# Tuning a minibinder against a cupin surface

The binder covers a stretch of strands and loops on a quercetin dioxygenase-like cupin family protein from Alphaproteobacteria. Aliphatic side chains, prolines, histidines and a tryptophan share this surface with several charged residues.

Target sequence: MALAHAKPGEVIGLRDEQVGATRTAALVKTSSFEAVRLGVQAGREIPWHHVPKELTLFCISGDVVLRLETREIQLRAGDWVFLEGGARHALSAHVDSTLLLTIML

Starting binder, a helical design of 91 residues: NEEDKYESQFVVIFILVFPDYPAANYKELADEIADFLEEKMEERIPNLDKKKQKKDLEEIKELLKEYIETGDDKIFDKMQKLYAKIVKENQ

Backbone model:
Amino acid sequence: MALAHAKPGEVIGLRDEQVGATRTAALVKTSSFEAVRLGVQAGREIPWHHVPKELTLFCISGDVVLRLETREIQLRAGDWVFLEGGARHALSAHVDSTLLLTIML
Amino acid sequence: NEEDKYESQFVVIFILVFPDYPAANYKELADEIADFLEEKMEERIPNLDKKKQKKDLEEIKELLKEYIETGDDKIFDKMQKLYAKIVKENQ
Repeated sequence: MALAHAKPGEVIGLRDEQVGATRTAALVKTSSFEAVRLGVQAGREIPWHHVPKELTLFCISGDVVLRLETREIQLRAGDWVFLEGGARHALSAHVDSTLLLTIML
Repeated sequence: NEEDKYESQFVVIFILVFPDYPAANYKELADEIADFLEEKMEERIPNLDKKKQKKDLEEIKELLKEYIETGDDKIFDKMQKLYAKIVKENQ
């Protein structure tokens, strides 16, 4: 089931009680960026990868580890981080987690 | 540049594919994950001509399976570039 992309100015609720825990959905893709509500169940991960341009991650709920080549960082609800283009990273969830991912195109 | 745009689009597909499978089972499920990758590519590339792209679609699936086995950065790079090629050829 594909959700309709957000329209400009449309308010999208991202809290778990508004969308459902751990559910992944593409929110919008423009000429400049793509935004994804990313759900990662406990014990699941996104393997190592990189993107050519910047990305941001905001942890809406849960607890994830973001692995970089040089260190690991923990993201909990309310935490935000961005990565430069080309930075290799992997993400794993210790508990069911929800994040907002924005990838620059 | 335009190549960066398509390479980023591949990463979104990659991010969408892996969370549906338990990480402990990636190697065991490599064939299924590769088939799911192709399915997601079909959904996101309008007018994808599977007959025209047969060789490249098989290649990107084989690269994904090799990436699952090795974790080799160069294989991930090859997948990004091949995806960009497929998109450009179906515009």

The binder's first helix lies across target I46, P47, H49, V51 and P52, its second meets target E34 and E45, and its third and fourth reach target W48, H50 and R88. Both chains have an R44.

Every structure here is modeled, and every verdict on binding is a prediction drawn from those models rather than a measurement. Each step is compared with the parent sequence, the best design so far, and its mutations are carried forward only if they improve on it.

## Step 1: N1Q+F18S+P22D+Y26L

Q: In which direction does N1Q+F18S+P22D+Y26L push predicted binding?

A: Downward. In the parent sequence, binder F18 and Y26 rest against target P47, and Y26 hydrogen bonds to the backbone of target E45. Binder P22 meets target R44, while N1 grazes target K53. The variant cannot be placed reliably. Losing two aromatic rings is a plausible cause, though no mutation is isolated.

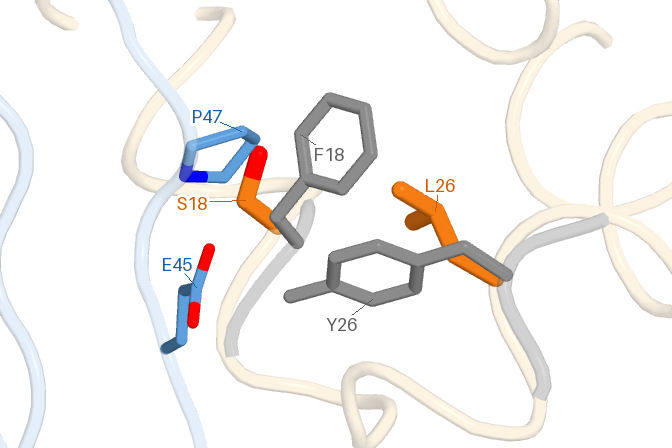
Y26L and F18S near target E45 and P47, with old side chains gray, new ones orange and target residues blue. Throughout, dashed lines are the polar contacts of just the one model drawn; the text counts only contacts that most of the models share.

## Step 2: P19A+D20E

Q: Does P19A+D20E hurt predicted binding?

A: No, it helps, and both mutations are kept. Binder A19 gives up proline's packing against target I46 but retains the backbone hydrogen bond to target R44. Binder E20 adds another where D20 only brushed that arginine, and binder A23 gains a backbone bond with target G43. Perhaps the end of the first helix now settles more comfortably against the target strand.

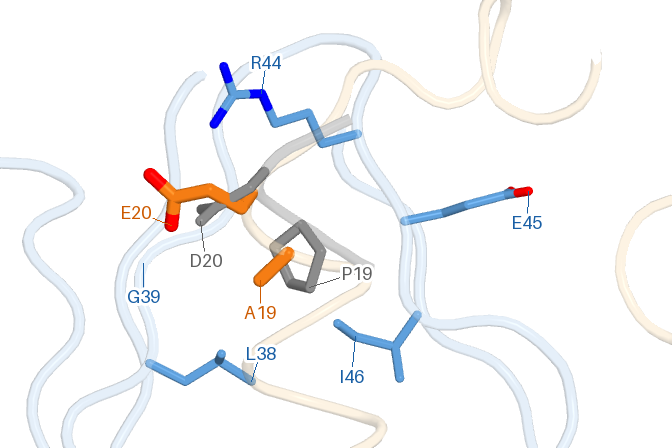
P19A and D20E beside target R44, E45 and I46.

## Step 3: S8Y+E20Q+R44Y+F76Y

Q: True or false: S8Y+E20Q+R44Y+F76Y is predicted to outperform the parent sequence.

A: False, it is expected to underperform badly. No dependable pose emerges. The parent has a salt bridge from binder R44 to target E34, a backbone bond from E20 to target R44, and F76 against target H49 and H50. Binder S8 sits close to target V51, P52 and I103, so a tyrosine may not fit, although any of the four mutations could contribute.

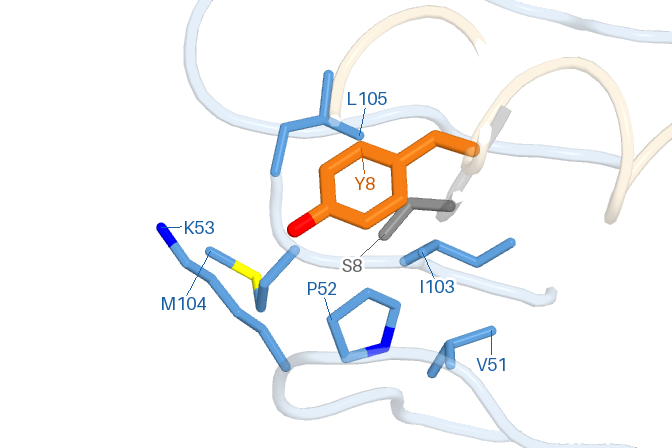
S8Y among target V51, P52, I103 and L105.

## Step 4: E7I

Q: Is predicted binding enhanced by E7I?

A: No, diminished. Either side chain at this first-helix position leans on target P52. Elsewhere, binder F14 leaves target I46, and binder Q80 loses its bond to the backbone of target H50. Isoleucine branches close to the backbone and may shift the helix, but the local contact does not explain the decline.

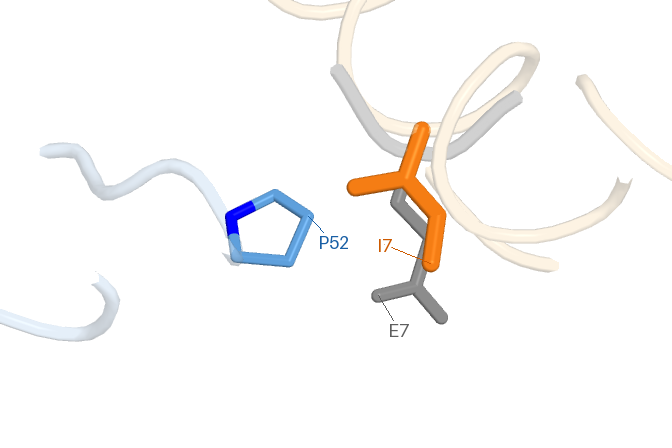
E7I next to target P52.

## Step 5: F14L+A19L+Y26H+R44H

Q: What is the expected affinity change for F14L+A19L+Y26H+R44H?

A: None to speak of, so the parent sequence stays. Binder L14 loses the phenylalanine's contacts with target I46, P47 and H49, H26 hardly reaches target E45, and H44 drops the salt bridge to target E34. In exchange, binder L19 packs against target V40 and I46, and a positive charge near target K29 disappears. Gains and losses may cancel.

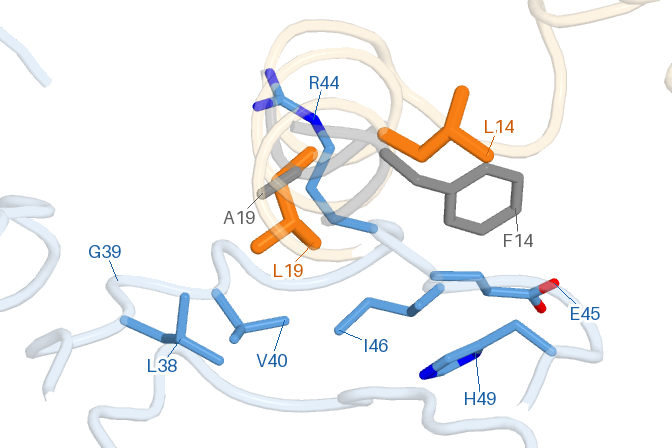
A19L and F14L with target V40, I46 and H49.

## Step 6: D73M

Q: How would you describe the predicted impact of D73M on binding?

A: Strongly positive, and M73 joins the parent sequence. On the fourth helix, binder D73 forms a salt bridge with target R88. Methionine sacrifices the charge pair, still lies against that arginine, and also reaches target W48 and H49. A flexible nonpolar chain covering these rings is probably worth more than a salt bridge that competes with water.

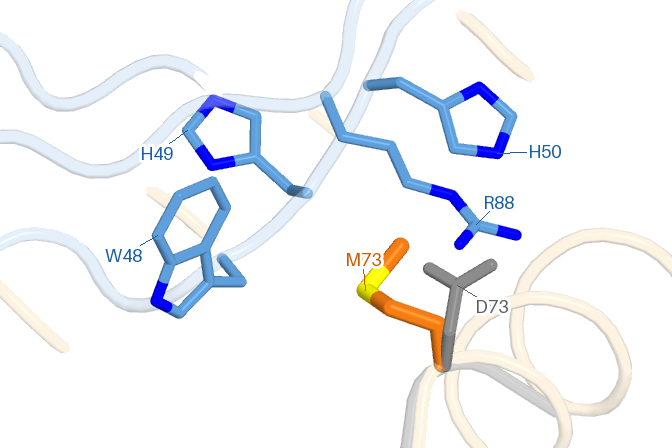
D73M beside target W48, H49, H50 and R88.

## Step 7: D4E

Q: In which direction does D4E push modeled binding?

A: Nowhere; it stays put, and the mutation is set aside. Near the start of the binder's first helix, both acids touch target P52. The extra methylene keeps the charge and finds no new partner.

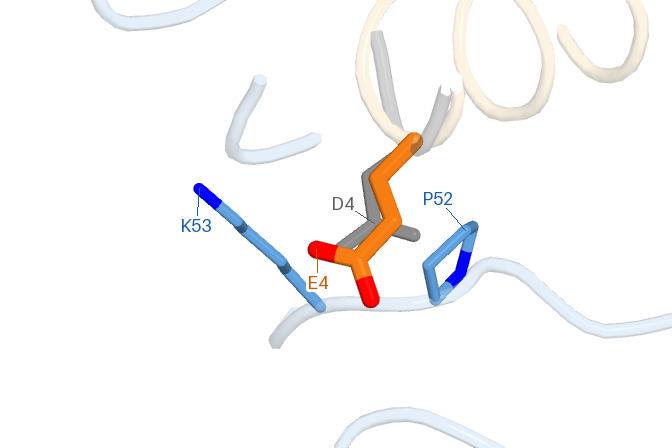
D4E near target P52 and K53.

## Step 8: Q80F

Q: Is Q80F expected to hurt binding?

A: Yes, the prediction worsens. Binder Q80, on the fourth helix, hydrogen bonds to the backbone of target H50. A phenyl ring cannot do that and finds no lasting contact of its own. Contacts also shuffle along the first helix, but the missing polar bond is the simplest explanation.

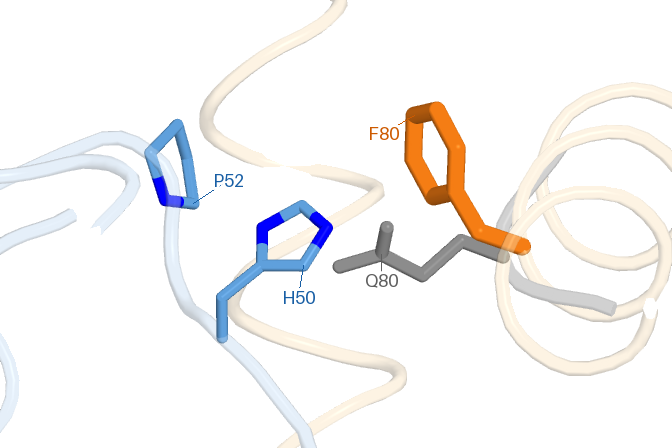
Q80F near target H50 and P52.

## Step 9: D4E+E7L+F18P

Q: True or false: D4E+E7L+F18P would beat the parent sequence in predicted binding.

A: False, it would fall far short. Binder E4 adds a salt bridge to target K53, L7 stays on target P52, and P18 touches target R44, I46 and P47. However, binder F14, I15 and A23 lose their packing against target I46, L38 and E45, respectively. Proline lacks the amide hydrogen that a helix uses, so distortion at position 18 is a reasonable suspect.

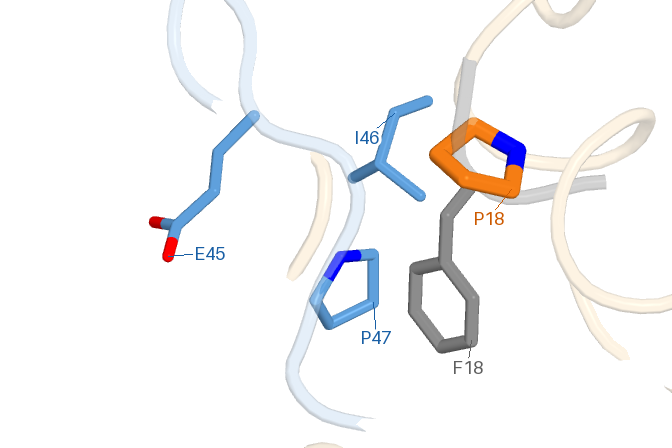
F18P with target E45, I46 and P47.

## Step 10: E7F

Q: Is modeled binding enhanced by E7F?

A: No, essentially unaltered, so E7 remains. The ring rests on target P52 just as glutamate does. Together with E7I, this suggests that extra hydrophobicity at binder position 7 earns little by itself.

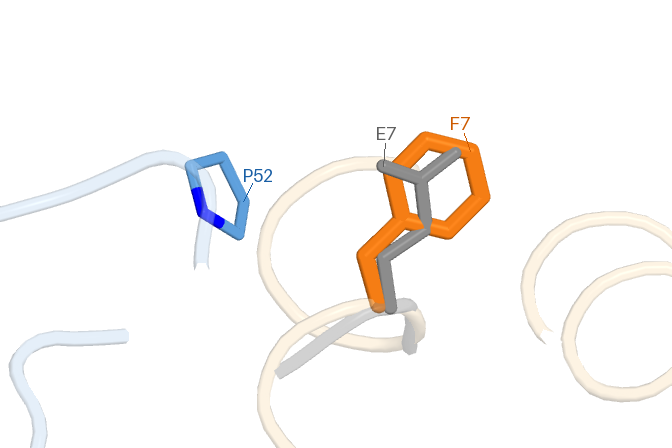
E7F next to target P52.

## Step 11: A19W+M73I

Q: What affinity change is expected for A19W+M73I?

A: A large decrease. Binder W19 hydrogen bonds to target T24 and G39 and presses on a patch including L38, V40, I46 and L91. Binder I73 keeps methionine's partners and adds target H50. Meanwhile, binder V11, I15 and Y26 come away from target H49, L38 and P47. The bulky indole may wedge the interface apart, though the isoleucine could share the blame.

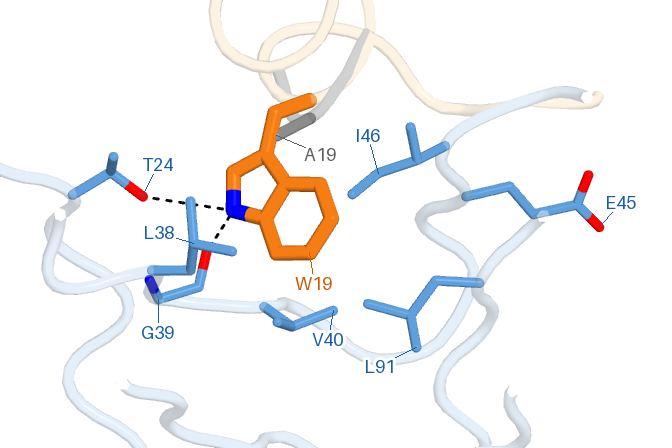
A19W among target T24, L38, G39, V40, I46 and L91.

## Step 12: Y21E

Q: How would you describe the computed impact of Y21E on binding?

A: Negative, most likely. In the loop after the first helix, binder Y21 only skims target R44, whereas E21 makes a backbone hydrogen bond to it. Yet binder A19 loses its own bond to that arginine, and F14 and A23 slip off target I46 and E45. The tyrosine may help shape the loop.

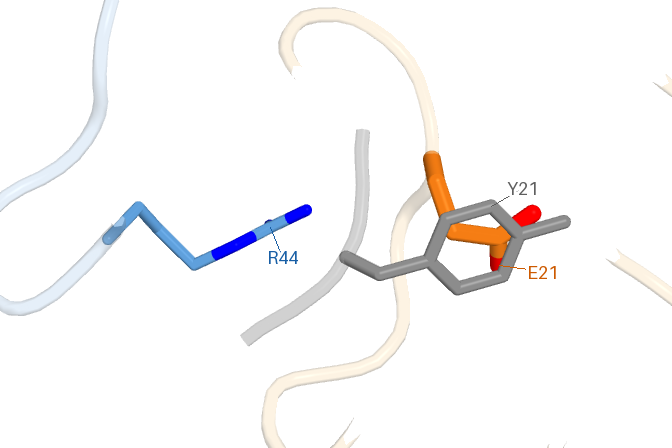
Y21E beside target R44.

## Step 13: E20A+F76L

Q: Which way does E20A+F76L move predicted binding?

A: Downward. Binder A20 preserves the backbone bond to target R44, which needs no particular side chain. Binder F76 spans target H49 and H50, but L76 reaches only H49, and binder Q80 loses its bond to target H50. A poorer fit on this histidine loop may be responsible, despite some new contacts elsewhere.

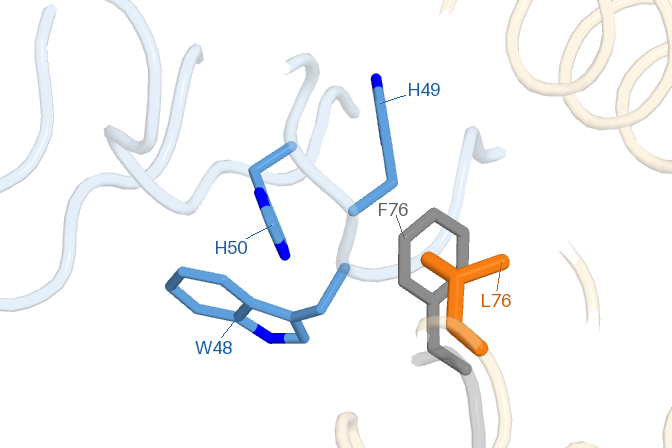
F76L with target W48, H49 and H50.

## Step 14: N1S+S8A+Q9E

Q: Does N1S+S8A+Q9E hurt computed binding?

A: No, it helps, and all three mutations are carried forward. Binder E9 turns a glancing contact with target K29 into a salt bridge. Binder A8 stays small beside target P52 and I103, and alanine generally favors helices, while S1 has no stable partner. Binder K5 and L16 also gain packing against target L105 and T24. The charge pair is an attractive explanation, but it is not tested alone.

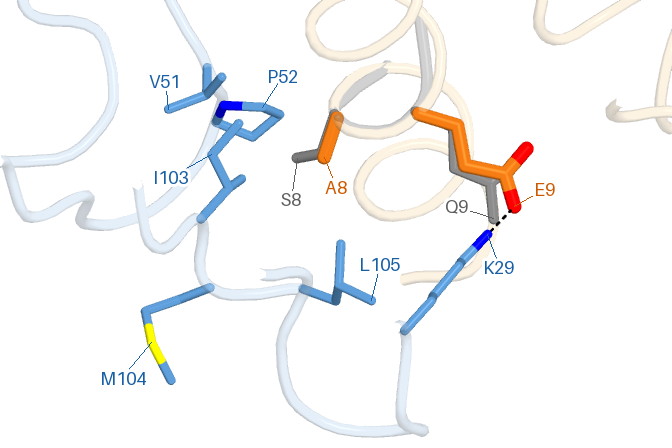
S8A and Q9E near target K29, P52, I103 and L105.

## Step 15: E2L+D4E+E7M+A19T

Q: True or false: E2L+D4E+E7M+A19T is predicted to bind better than the parent sequence.

A: True, and it becomes the new parent. Binder T19 keeps the backbone bond to target R44 while adding a hydrogen bond to target T24 and packing against I46. Binder E20 gains a salt bridge with target R23. Since binder L2 makes no steady contact and E4 and M7 simply remain on target P52, threonine's compact pairing of hydroxyl and methyl is the likeliest contributor, though unproven.

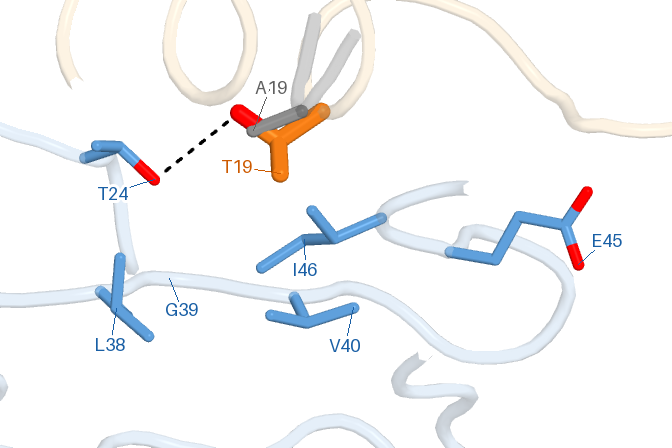
A19T among target T24, L38, V40 and I46.

## Step 16: E9V+P22N+Q80R

Q: Is predicted binding enhanced by E9V+P22N+Q80R?

A: No, greatly diminished. Binder V9 touches target K29 but cannot pair with its charge, and R80 loses glutamine's bond to the backbone of target H50. Binder E4 and M7 also leave target P52. In the binder's loop, N22 gains hydrogen bonds to target R44 and contact with Q41, apparently too little to compensate.

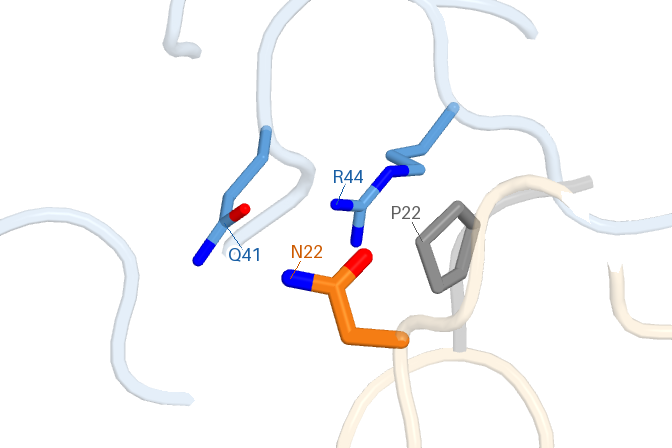
P22N near target Q41 and R44, with the old binder laid onto the new pose.

## Step 17: E4Q+F18E

Q: What is the expected affinity change for E4Q+F18E?

A: A large decrease. Binder Q4 stays against target P52. Binder E18 still touches target P47 and forms a salt bridge with target R44, but T19 loses its bond to that arginine, E20 its bridge to target R23, and F14 its contact with target I46. An aromatic face probably suits the target's proline better than a carboxylate does.

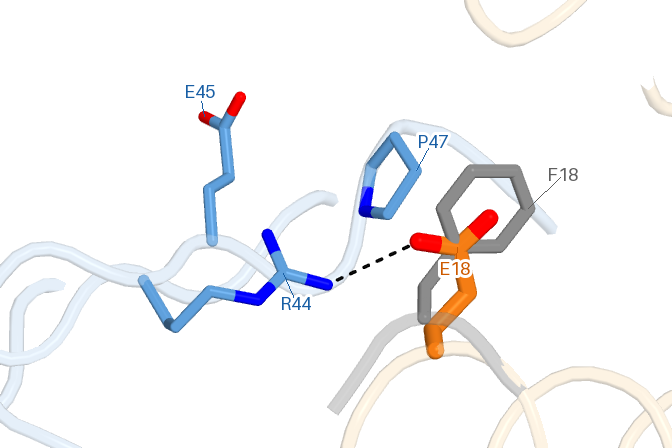
F18E with target R44, E45 and P47.

## Step 18: V11M+F14M+Y67V

Q: How would you describe the predicted impact of V11M+F14M+Y67V on binding?

A: Strongly negative. Binder M11 keeps valine's contacts with target H49 and V51, but M14 lets go of target I46, P47 and H49. On the third helix, V67 loses both tyrosine's packing against target P47 and its bond to the backbone of target W48. Because step 5 loses the F14 contacts without net harm, Y67V or the combined loss of two rings may matter most.

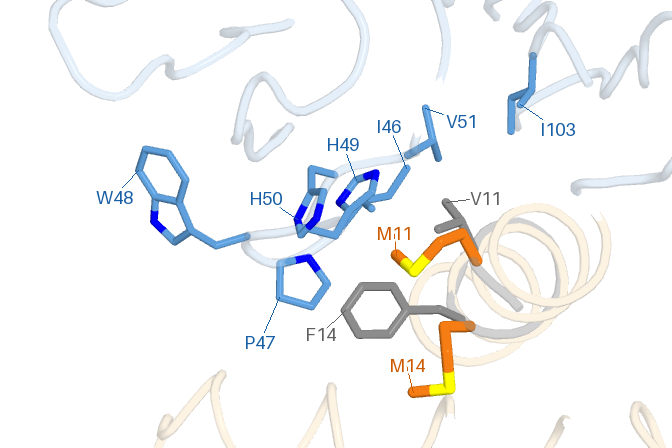
V11M and F14M near target I46, P47, H49 and V51.

## The resulting design

The best design comes from step 15, and its predicted binding is far better than that of the start, with a confidently modeled interface. It carries N1S+E2L+D4E+E7M+S8A+Q9E+P19T+D20E+D73M.

Final sequence: SLEEKYMAEFVVIFILVFTEYPAANYKELADEIADFLEEKMEERIPNLDKKKQKKDLEEIKELLKEYIETGDMKIFDKMQKLYAKIVKENQ

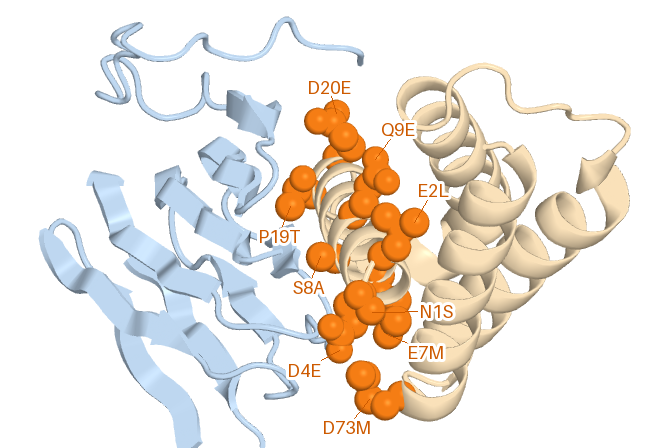
The whole final complex, with the target pale blue, the binder pale orange and side chains that differ from the start as orange spheres.

## What this target wants

The predictions favor nonpolar cover over the target's I46 to V51 stretch, supplied by binder V11, F14, I15, F18, Y67, M73 and F76. The clearest single lesson is methionine over aspartate at position 73, against target W48, H49 and R88. Aromatic rings at binder positions 18, 67 and 76 look worth keeping, although they are only ever replaced alongside other mutations.

Around that core, the models favor specific polar partners: binder Q80 for the backbone of target H50, E9 for target K29, E20 for target R23, and a compact T19 for target T24 and I46. Backbone bonds from binder positions 19, 20 and 23 hold target R44 and G43. Binder position 8 seems best kept small and Y21 left alone, while position 4 accepts either acid.

The predictions argue against isoleucine at binder position 7 and phenylalanine at 80 and, less directly, against tryptophan at 19 and serine, proline or glutamate at 18. Several variants gain contacts at the mutated residue and still fare worse, so judge each new side chain by what happens to the whole interface.